# Nanobody changes at an acidic loop site on 2-oxoglutarate ferredoxin oxidoreductase subunit gamma

A loop glycine, flanked by an aspartate and an arginine, lies at the center of the site examined here. The target is subunit gamma of 2-oxoglutarate ferredoxin oxidoreductase from Atopobiaceae, and the binder is a 119-residue nanobody. Every structure and binding effect described below is a computational prediction, not a measurement.

Target sequence: MAMPTDTSMKTNEMLCVLSGFGGQGVLFAGKVMANAGLLDGRNVSWMPSYGPEMRGGTANCNVSLSDEAIGSPFITKPTALIALNQPSVEKFGPTLVEGGIAIIDTTLAMNADAVELPAGVRRFSFKATQLAEDKGLKGLANIVCLGKLWAETQFADLDVLEAALRKCVPPKHANLLEPNLKALHMGIEL

Starting nanobody: QVQLVESGGGLVQAGGSLRLSCAASGSVFDVLLMGWYRQAPGKQRELVAAIRSGGSLRYADSVKGRFTISRDNAKNTVYLQMNSLKPGDTAVYYCNLKLLRGVDQEQYWGQGTQVTVSS

Numbering is sequential along each chain, with no antibody scheme applied. On the target, a helix ending in Leu38, Leu39 and Asp40 leads into the loop residues Gly41 and Arg42, with the acidic Asp67, Glu68 and Asp157 nearby. All changes are in the binder, and each mutant is made from, and compared with, the best design so far.

## p.Lys98Ser

The change p.Lys98Ser, within the binding region of the nanobody, is predicted to strongly disfavor binding. Lys98 in CDR3 rests against target Gly41 and hydrogen-bonds to its backbone, whereas the mutant cannot be placed reliably on the target. Glycine leaves its backbone accessible to a long hydrogen-bond donor, and serine is probably too short to reach it. Lys98 stays.

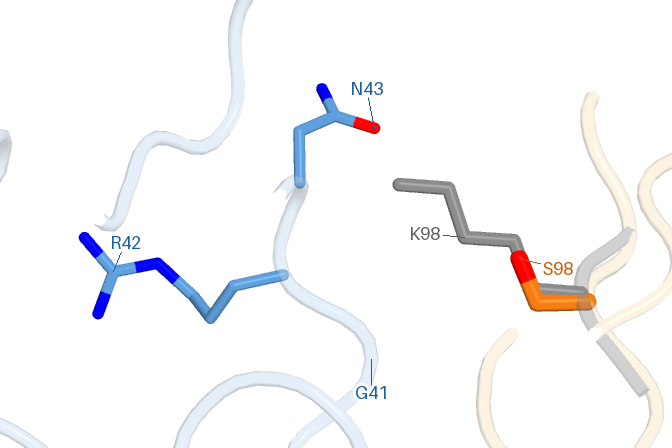
The p.Lys98Ser mutant laid onto the earlier pose near target Gly41, Arg42 and Asn43, with the old side chain gray, the new one orange and target residues blue. Dashes in these pictures mark polar contacts in a single prediction; a bond that most other predictions lack is treated as absent in the text.

## p.Arg58Ser + p.Leu100Arg

Our model suggests that p.Arg58Ser + p.Leu100Arg greatly hinders recognition of the target. Arg58 in CDR2 forms a salt bridge with target Asp67, and Leu100 in CDR3 grazes target Leu39. No dependable binding mode emerges for the mutant. Serine cannot supply the charge, and arginine is a poor partner for leucine, so either change could be responsible. Neither is kept.

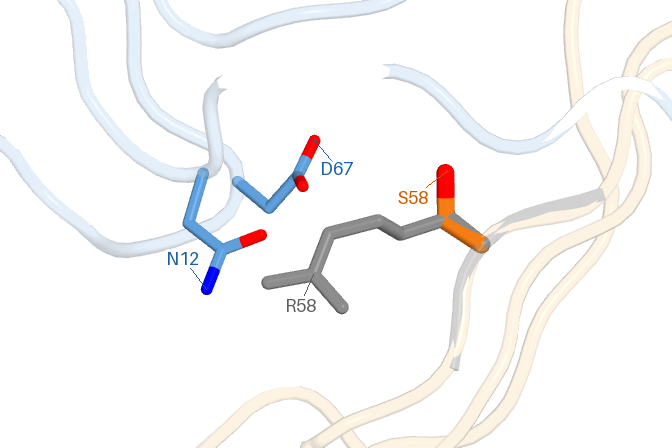
The p.Arg58Ser change laid onto the earlier pose, with target Asn12 and Asp67.

## p.Phe29Thr + p.Leu57His

The predicted effect of p.Phe29Thr + p.Leu57His is to raise affinity. Position 29 in CDR1 has no lasting target contact with either side chain. In CDR2, Leu57 only brushes target Thr7 and Ser8, whereas His57 hydrogen-bonds to Thr7, both backbone to backbone and through a further bond. Binder Arg52 also gains a salt bridge with target Asp159. A polar residue plausibly suits this hydroxyl-bearing stretch, although the two changes are not separated. Both are carried forward.

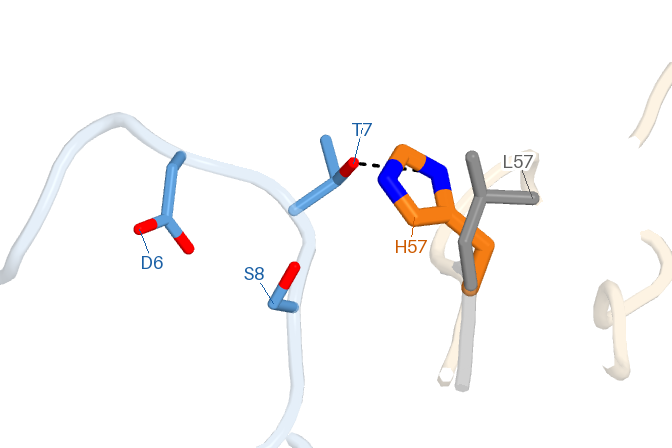
The p.Leu57His change beside target Asp6, Thr7 and Ser8.

## p.Arg52Lys + p.Val103Asp

There is reason to expect that p.Arg52Lys + p.Val103Asp makes binding stronger. Arg52 in CDR2 forms salt bridges with target Asp40, Asp157 and Asp159. Lys52 keeps the first two and lies against Asp40 instead of Asp157. In CDR3, Val103 skims target Leu38, while Asp103 also lightly meets target Lys167. Lysine may fit between the aspartates more easily, or Asp103 may benefit from the nearby positive charge. The pair enters the best design so far.

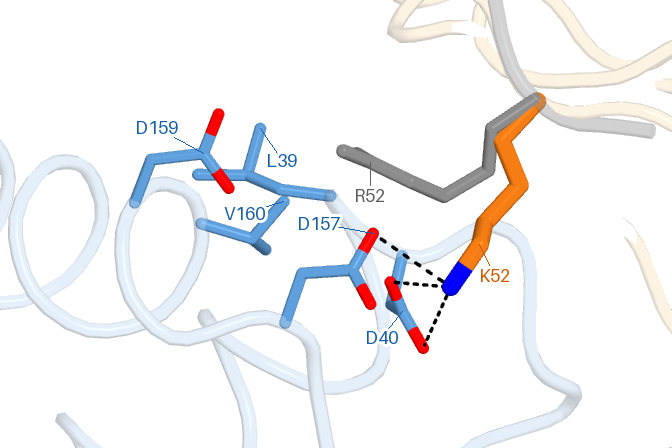
The p.Arg52Lys change among target Leu39, Asp40, Asp157, Asp159 and Val160.

## p.Met34Arg

In the model, p.Met34Arg within CDR1 favors binding to the target. Neither methionine nor arginine makes a persistent target contact here, so the contacts do not explain the gain. An indirect effect on the nanobody's conformation or charge is possible. Arg34 is retained.

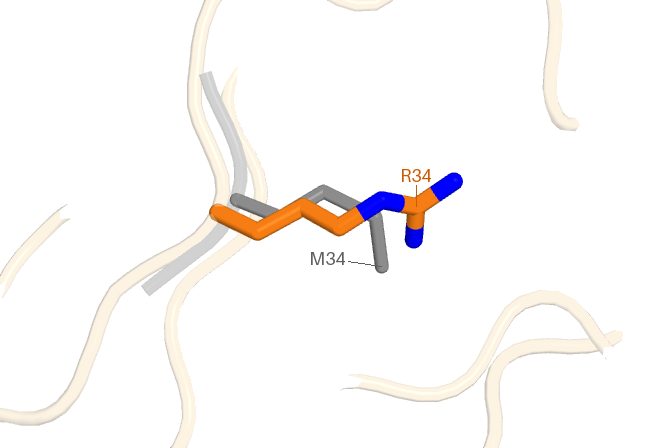
The p.Met34Arg change, with no target residue close enough to be drawn.

## p.Leu32Phe

Our model suggests that p.Leu32Phe severely impairs recognition of the target. Leu32 in CDR1 makes a hydrophobic contact with target Leu39, and with phenylalanine the complex has no well-defined arrangement. Both side chains are nonpolar, which points to shape: the larger, rigid ring probably does not fit against the end of the helix. Leu32 stays.

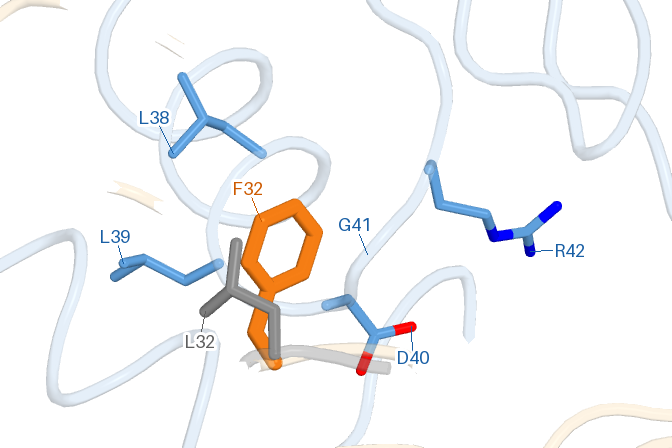
The p.Leu32Phe mutant laid onto the earlier pose, with target Leu38 through Arg42.

## p.Leu33Phe + p.Ser56Thr

For p.Leu33Phe + p.Ser56Thr, the computed result is much lower affinity. Phe33 in CDR1 still rests on target Gly41, and Thr56 in CDR2 keeps the hydrogen bond to target Asp157, but the nanobody shifts. Binder Lys52 trades its salt bridge with target Asp157 for one with Asp67 and comes close to the like charge of target Arg42. Binder Arg58 loses a hydrogen bond to the backbone of target Asp40. Added bulk at either position may displace the surrounding charge pairs. Both changes are dropped.

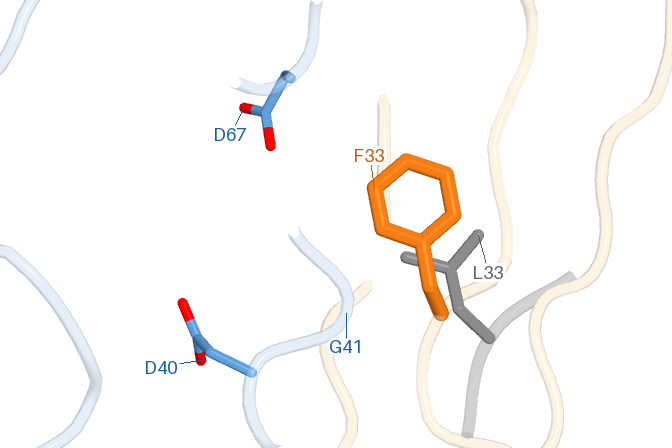
The p.Leu33Phe change near target Asp40, Gly41 and Asp67.

## p.Leu33Pro + p.Leu100Tyr

Binding is expected to be far weaker with p.Leu33Pro + p.Leu100Tyr. In the best design so far, Leu33 covers target Gly41 and Leu100 now sits firmly against target Leu39. The mutant finds no convincing position. Proline constrains the backbone and has little reach, while tyrosine adds a large ring with a polar tip, so either could spoil the nonpolar fit. Both leucines remain.

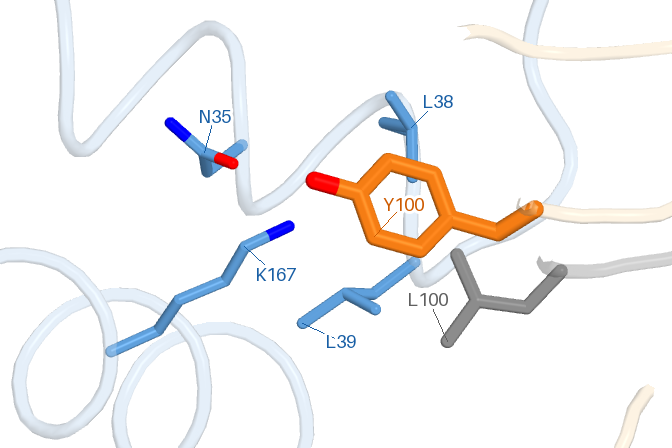
The p.Leu100Tyr change laid onto the earlier pose, with target Asn35, Leu38, Leu39 and Lys167.

## p.Arg58Asn + p.Lys98Gln

Within the binding region, p.Arg58Asn + p.Lys98Gln is predicted to disfavor binding heavily. By this stage Arg58 forms salt bridges with target Asp40 and Asp67 and hydrogen-bonds to the Asp40 backbone, despite the nearby positive charge of target Arg42. Lys98 holds target Gly41. The mutant's placement is uncertain. Amides can donate hydrogen bonds, but they are shorter and uncharged, which probably suits this acidic surface poorly. Neither change is adopted.

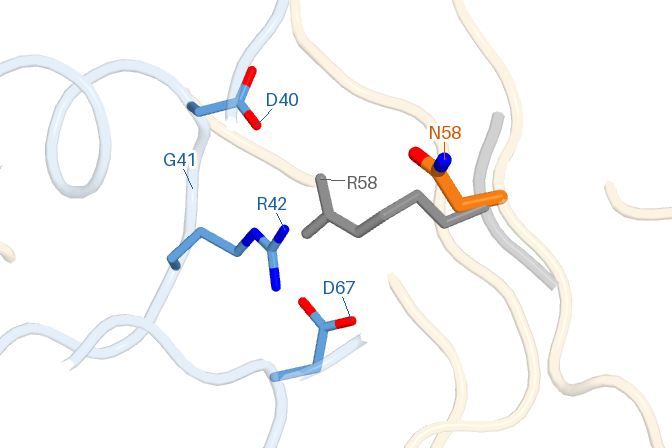
The p.Arg58Asn change laid onto the earlier pose, with target Asp40, Gly41, Arg42 and Asp67.

## p.Lys98Gly

Our model suggests that p.Lys98Gly greatly hinders recognition. The side chain that lies along target Gly41 and bonds to its backbone is removed entirely, and no reliable complex is obtained. Together with the serine mutant, this implies that a small residue cannot do the work of Lys98, which is kept.

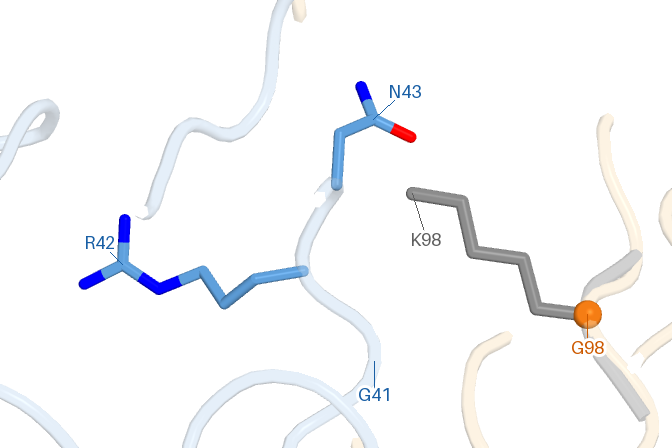
The p.Lys98Gly mutant laid onto the earlier pose, with target Gly41, Arg42 and Asn43.

## p.Leu100Met + p.Gln105Tyr

What p.Leu100Met + p.Gln105Tyr does to this binder, by prediction, is lower its affinity sharply. Leu100 contacts target Leu39, while Gln105, also in CDR3, lies against target Leu38 and hydrogen-bonds to the backbones of target Leu38 and Arg42. The mutant does not settle into a trustworthy pose. Tyrosine is unlikely to reproduce the bonding of a compact amide, although the more flexible methionine may also contribute. The pair is discarded.

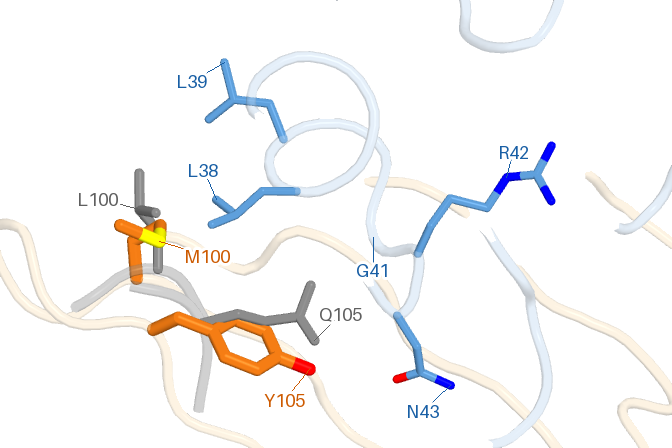
The p.Gln105Tyr and p.Leu100Met changes laid onto the earlier pose, with target Leu38, Leu39, Gly41, Arg42 and Asn43.

## p.Lys52Arg + p.Asp103Glu

There is reason to expect that p.Lys52Arg + p.Asp103Glu makes binding weaker. Arg52 keeps the salt bridges with target Asp40 and Asp157, adds one with Asp159, and presses against target Asp157 and Val160 as well as Asp40. Glu103, like Asp103, only grazes target Leu38 and Lys167. The contacts do not account for the loss, and a richer set of them evidently need not mean a better design. Lys52 and Asp103 stay.

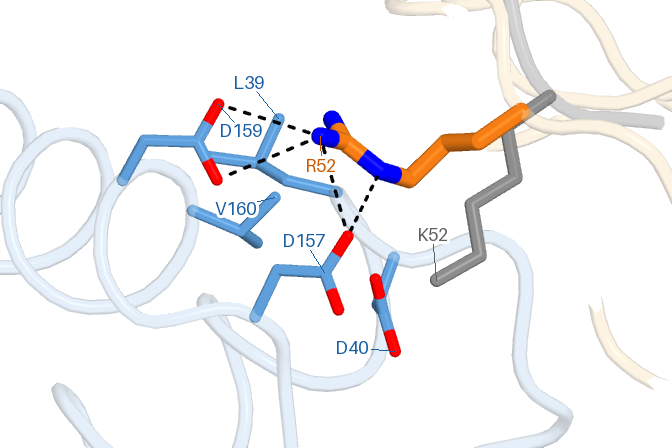
The p.Lys52Arg change among target Leu39, Asp40, Asp157, Asp159 and Val160.

## p.Lys52Arg + p.Gln107Glu

The combination p.Lys52Arg + p.Gln107Glu is predicted to strongly disfavor binding. Arg52 retains both of the lysine's salt bridges and additionally meets target Met9. In CDR3, Gln107 hydrogen-bonds to target Asn43, whereas Glu107 has no stable contact, and the nanobody moves on the target. Glutamate lacks the amide's donor group and brings negative charge to an acidic site, which may add to any cost of arginine. Neither change is kept.

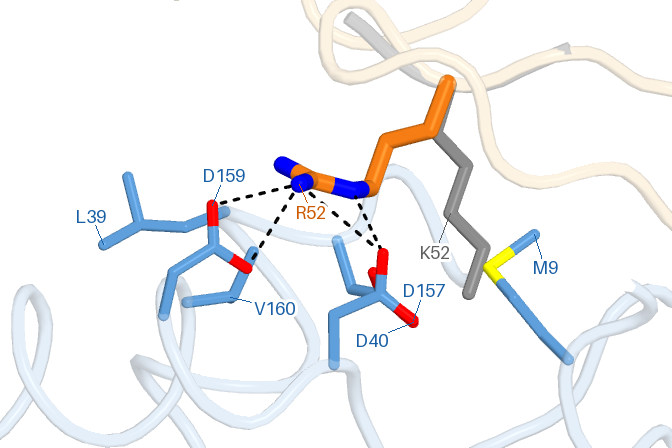
The p.Lys52Arg change, with the old binder laid onto the new pose, near target Met9, Leu39, Asp40, Asp157, Asp159 and Val160.

## p.Arg58Tyr + p.Lys98Asn

Our model suggests that p.Arg58Tyr + p.Lys98Asn badly impairs recognition. Arg58 pairs with target Asp40 and Asp67, and Lys98 bonds to the backbone of target Gly41, but the mutant has no credible docked arrangement. Tyrosine offers size without charge, and asparagine probably lacks the reach of lysine. Their separate effects are unknown, and both are set aside.

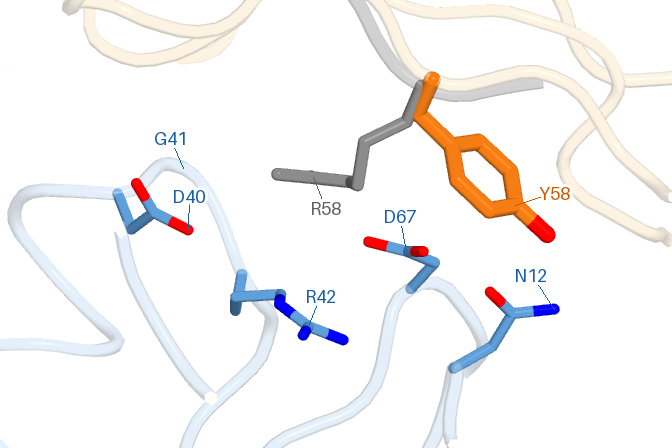
The p.Arg58Tyr change laid onto the earlier pose, with target Asn12, Asp40, Gly41, Arg42 and Asp67.

## p.Leu32Phe + p.Leu100Tyr

The modelled effect of p.Leu32Phe + p.Leu100Tyr is a large drop in affinity. Both binder leucines rest against target Leu39, and with rings in their place the binding mode is unresolved. Since p.Leu32Phe alone does the same, this mutant says little about Tyr100 itself. The leucines are retained.

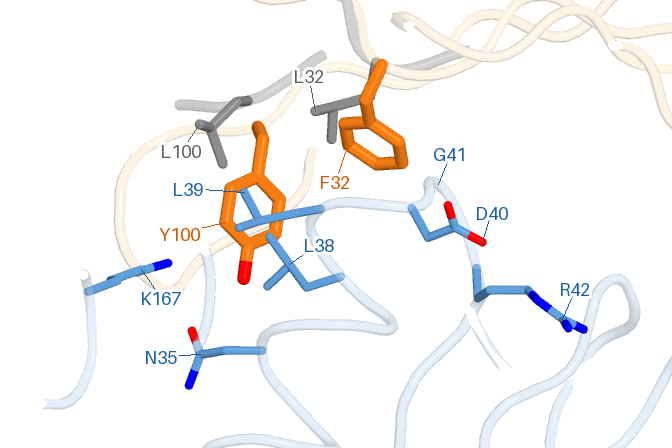
The p.Leu100Tyr and p.Leu32Phe changes laid onto the earlier pose, with target Asn35, Leu38 through Arg42, and Lys167.

## p.Leu32Phe + p.Lys98Thr

With p.Leu32Phe + p.Lys98Thr, binding is expected to be much weaker. The changes replace the binder's partners for target Leu39 and Gly41, and the mutant cannot be positioned with confidence. Threonine is probably too short, like serine, but Phe32 could explain the result unaided. Neither is carried forward.

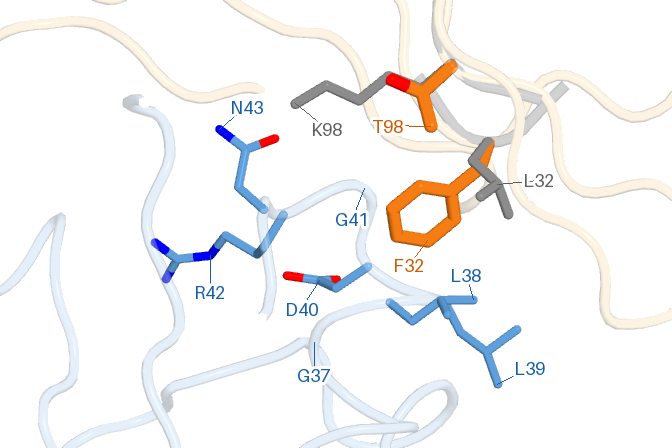
The p.Leu32Phe and p.Lys98Thr changes laid onto the earlier pose, with target Gly37 through Asn43.

## The resulting design and what the target favors

The best design overall carries p.Phe29Thr + p.Met34Arg + p.Arg52Lys + p.Leu57His + p.Val103Asp. It is predicted to bind far better than the starting nanobody, with moderate confidence in its interface.

Final nanobody: QVQLVESGGGLVQAGGSLRLSCAASGSVTDVLLRGWYRQAPGKQRELVAAIKSGGSHRYADSVKGRFTISRDNAKNTVYLQMNSLKPGDTAVYYCNLKLLRGDDQEQYWGQGTQVTVSS

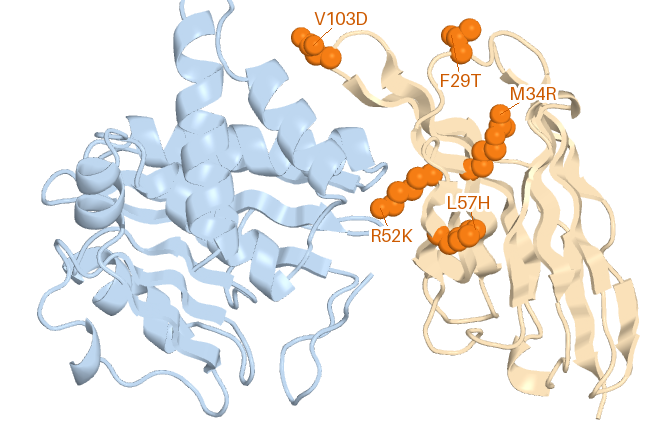
The whole final complex, with the target pale blue, the binder pale orange and the side chains that differ from the start as orange spheres.

At the center of the site, the predictions favor a long hydrogen-bond donor, binder Lys98, reaching the backbone of target Gly41. They also favor leucines at binder positions 32 and 100 against target Leu39, and at 33 over Gly41. The evidence is most direct for Lys98 and Leu32, the two changed on their own.

The target's Asp40, Asp67 and Asp157 are best met by positive side chains, binder Lys52 and Arg58, with Ser56 adding a hydrogen bond to Asp157. Lysine fares better than arginine at 52 in each comparison, though always alongside another change. Neutral amides at binder positions 105 and 107 suit the backbone of target Leu38 and Arg42 and the side of the site formed by Asn43. Framework Tyr37 and Leu47, never varied, hold target Asp67 and Glu68.

The predicted gains come from a charge-preserving swap and from positions with little or no initial contact. The predictions argue against shortening Lys98, placing aromatic rings at the central leucines, removing the charge of Arg58, or replacing the CDR3 glutamines, although several of these cautions rest only on paired changes.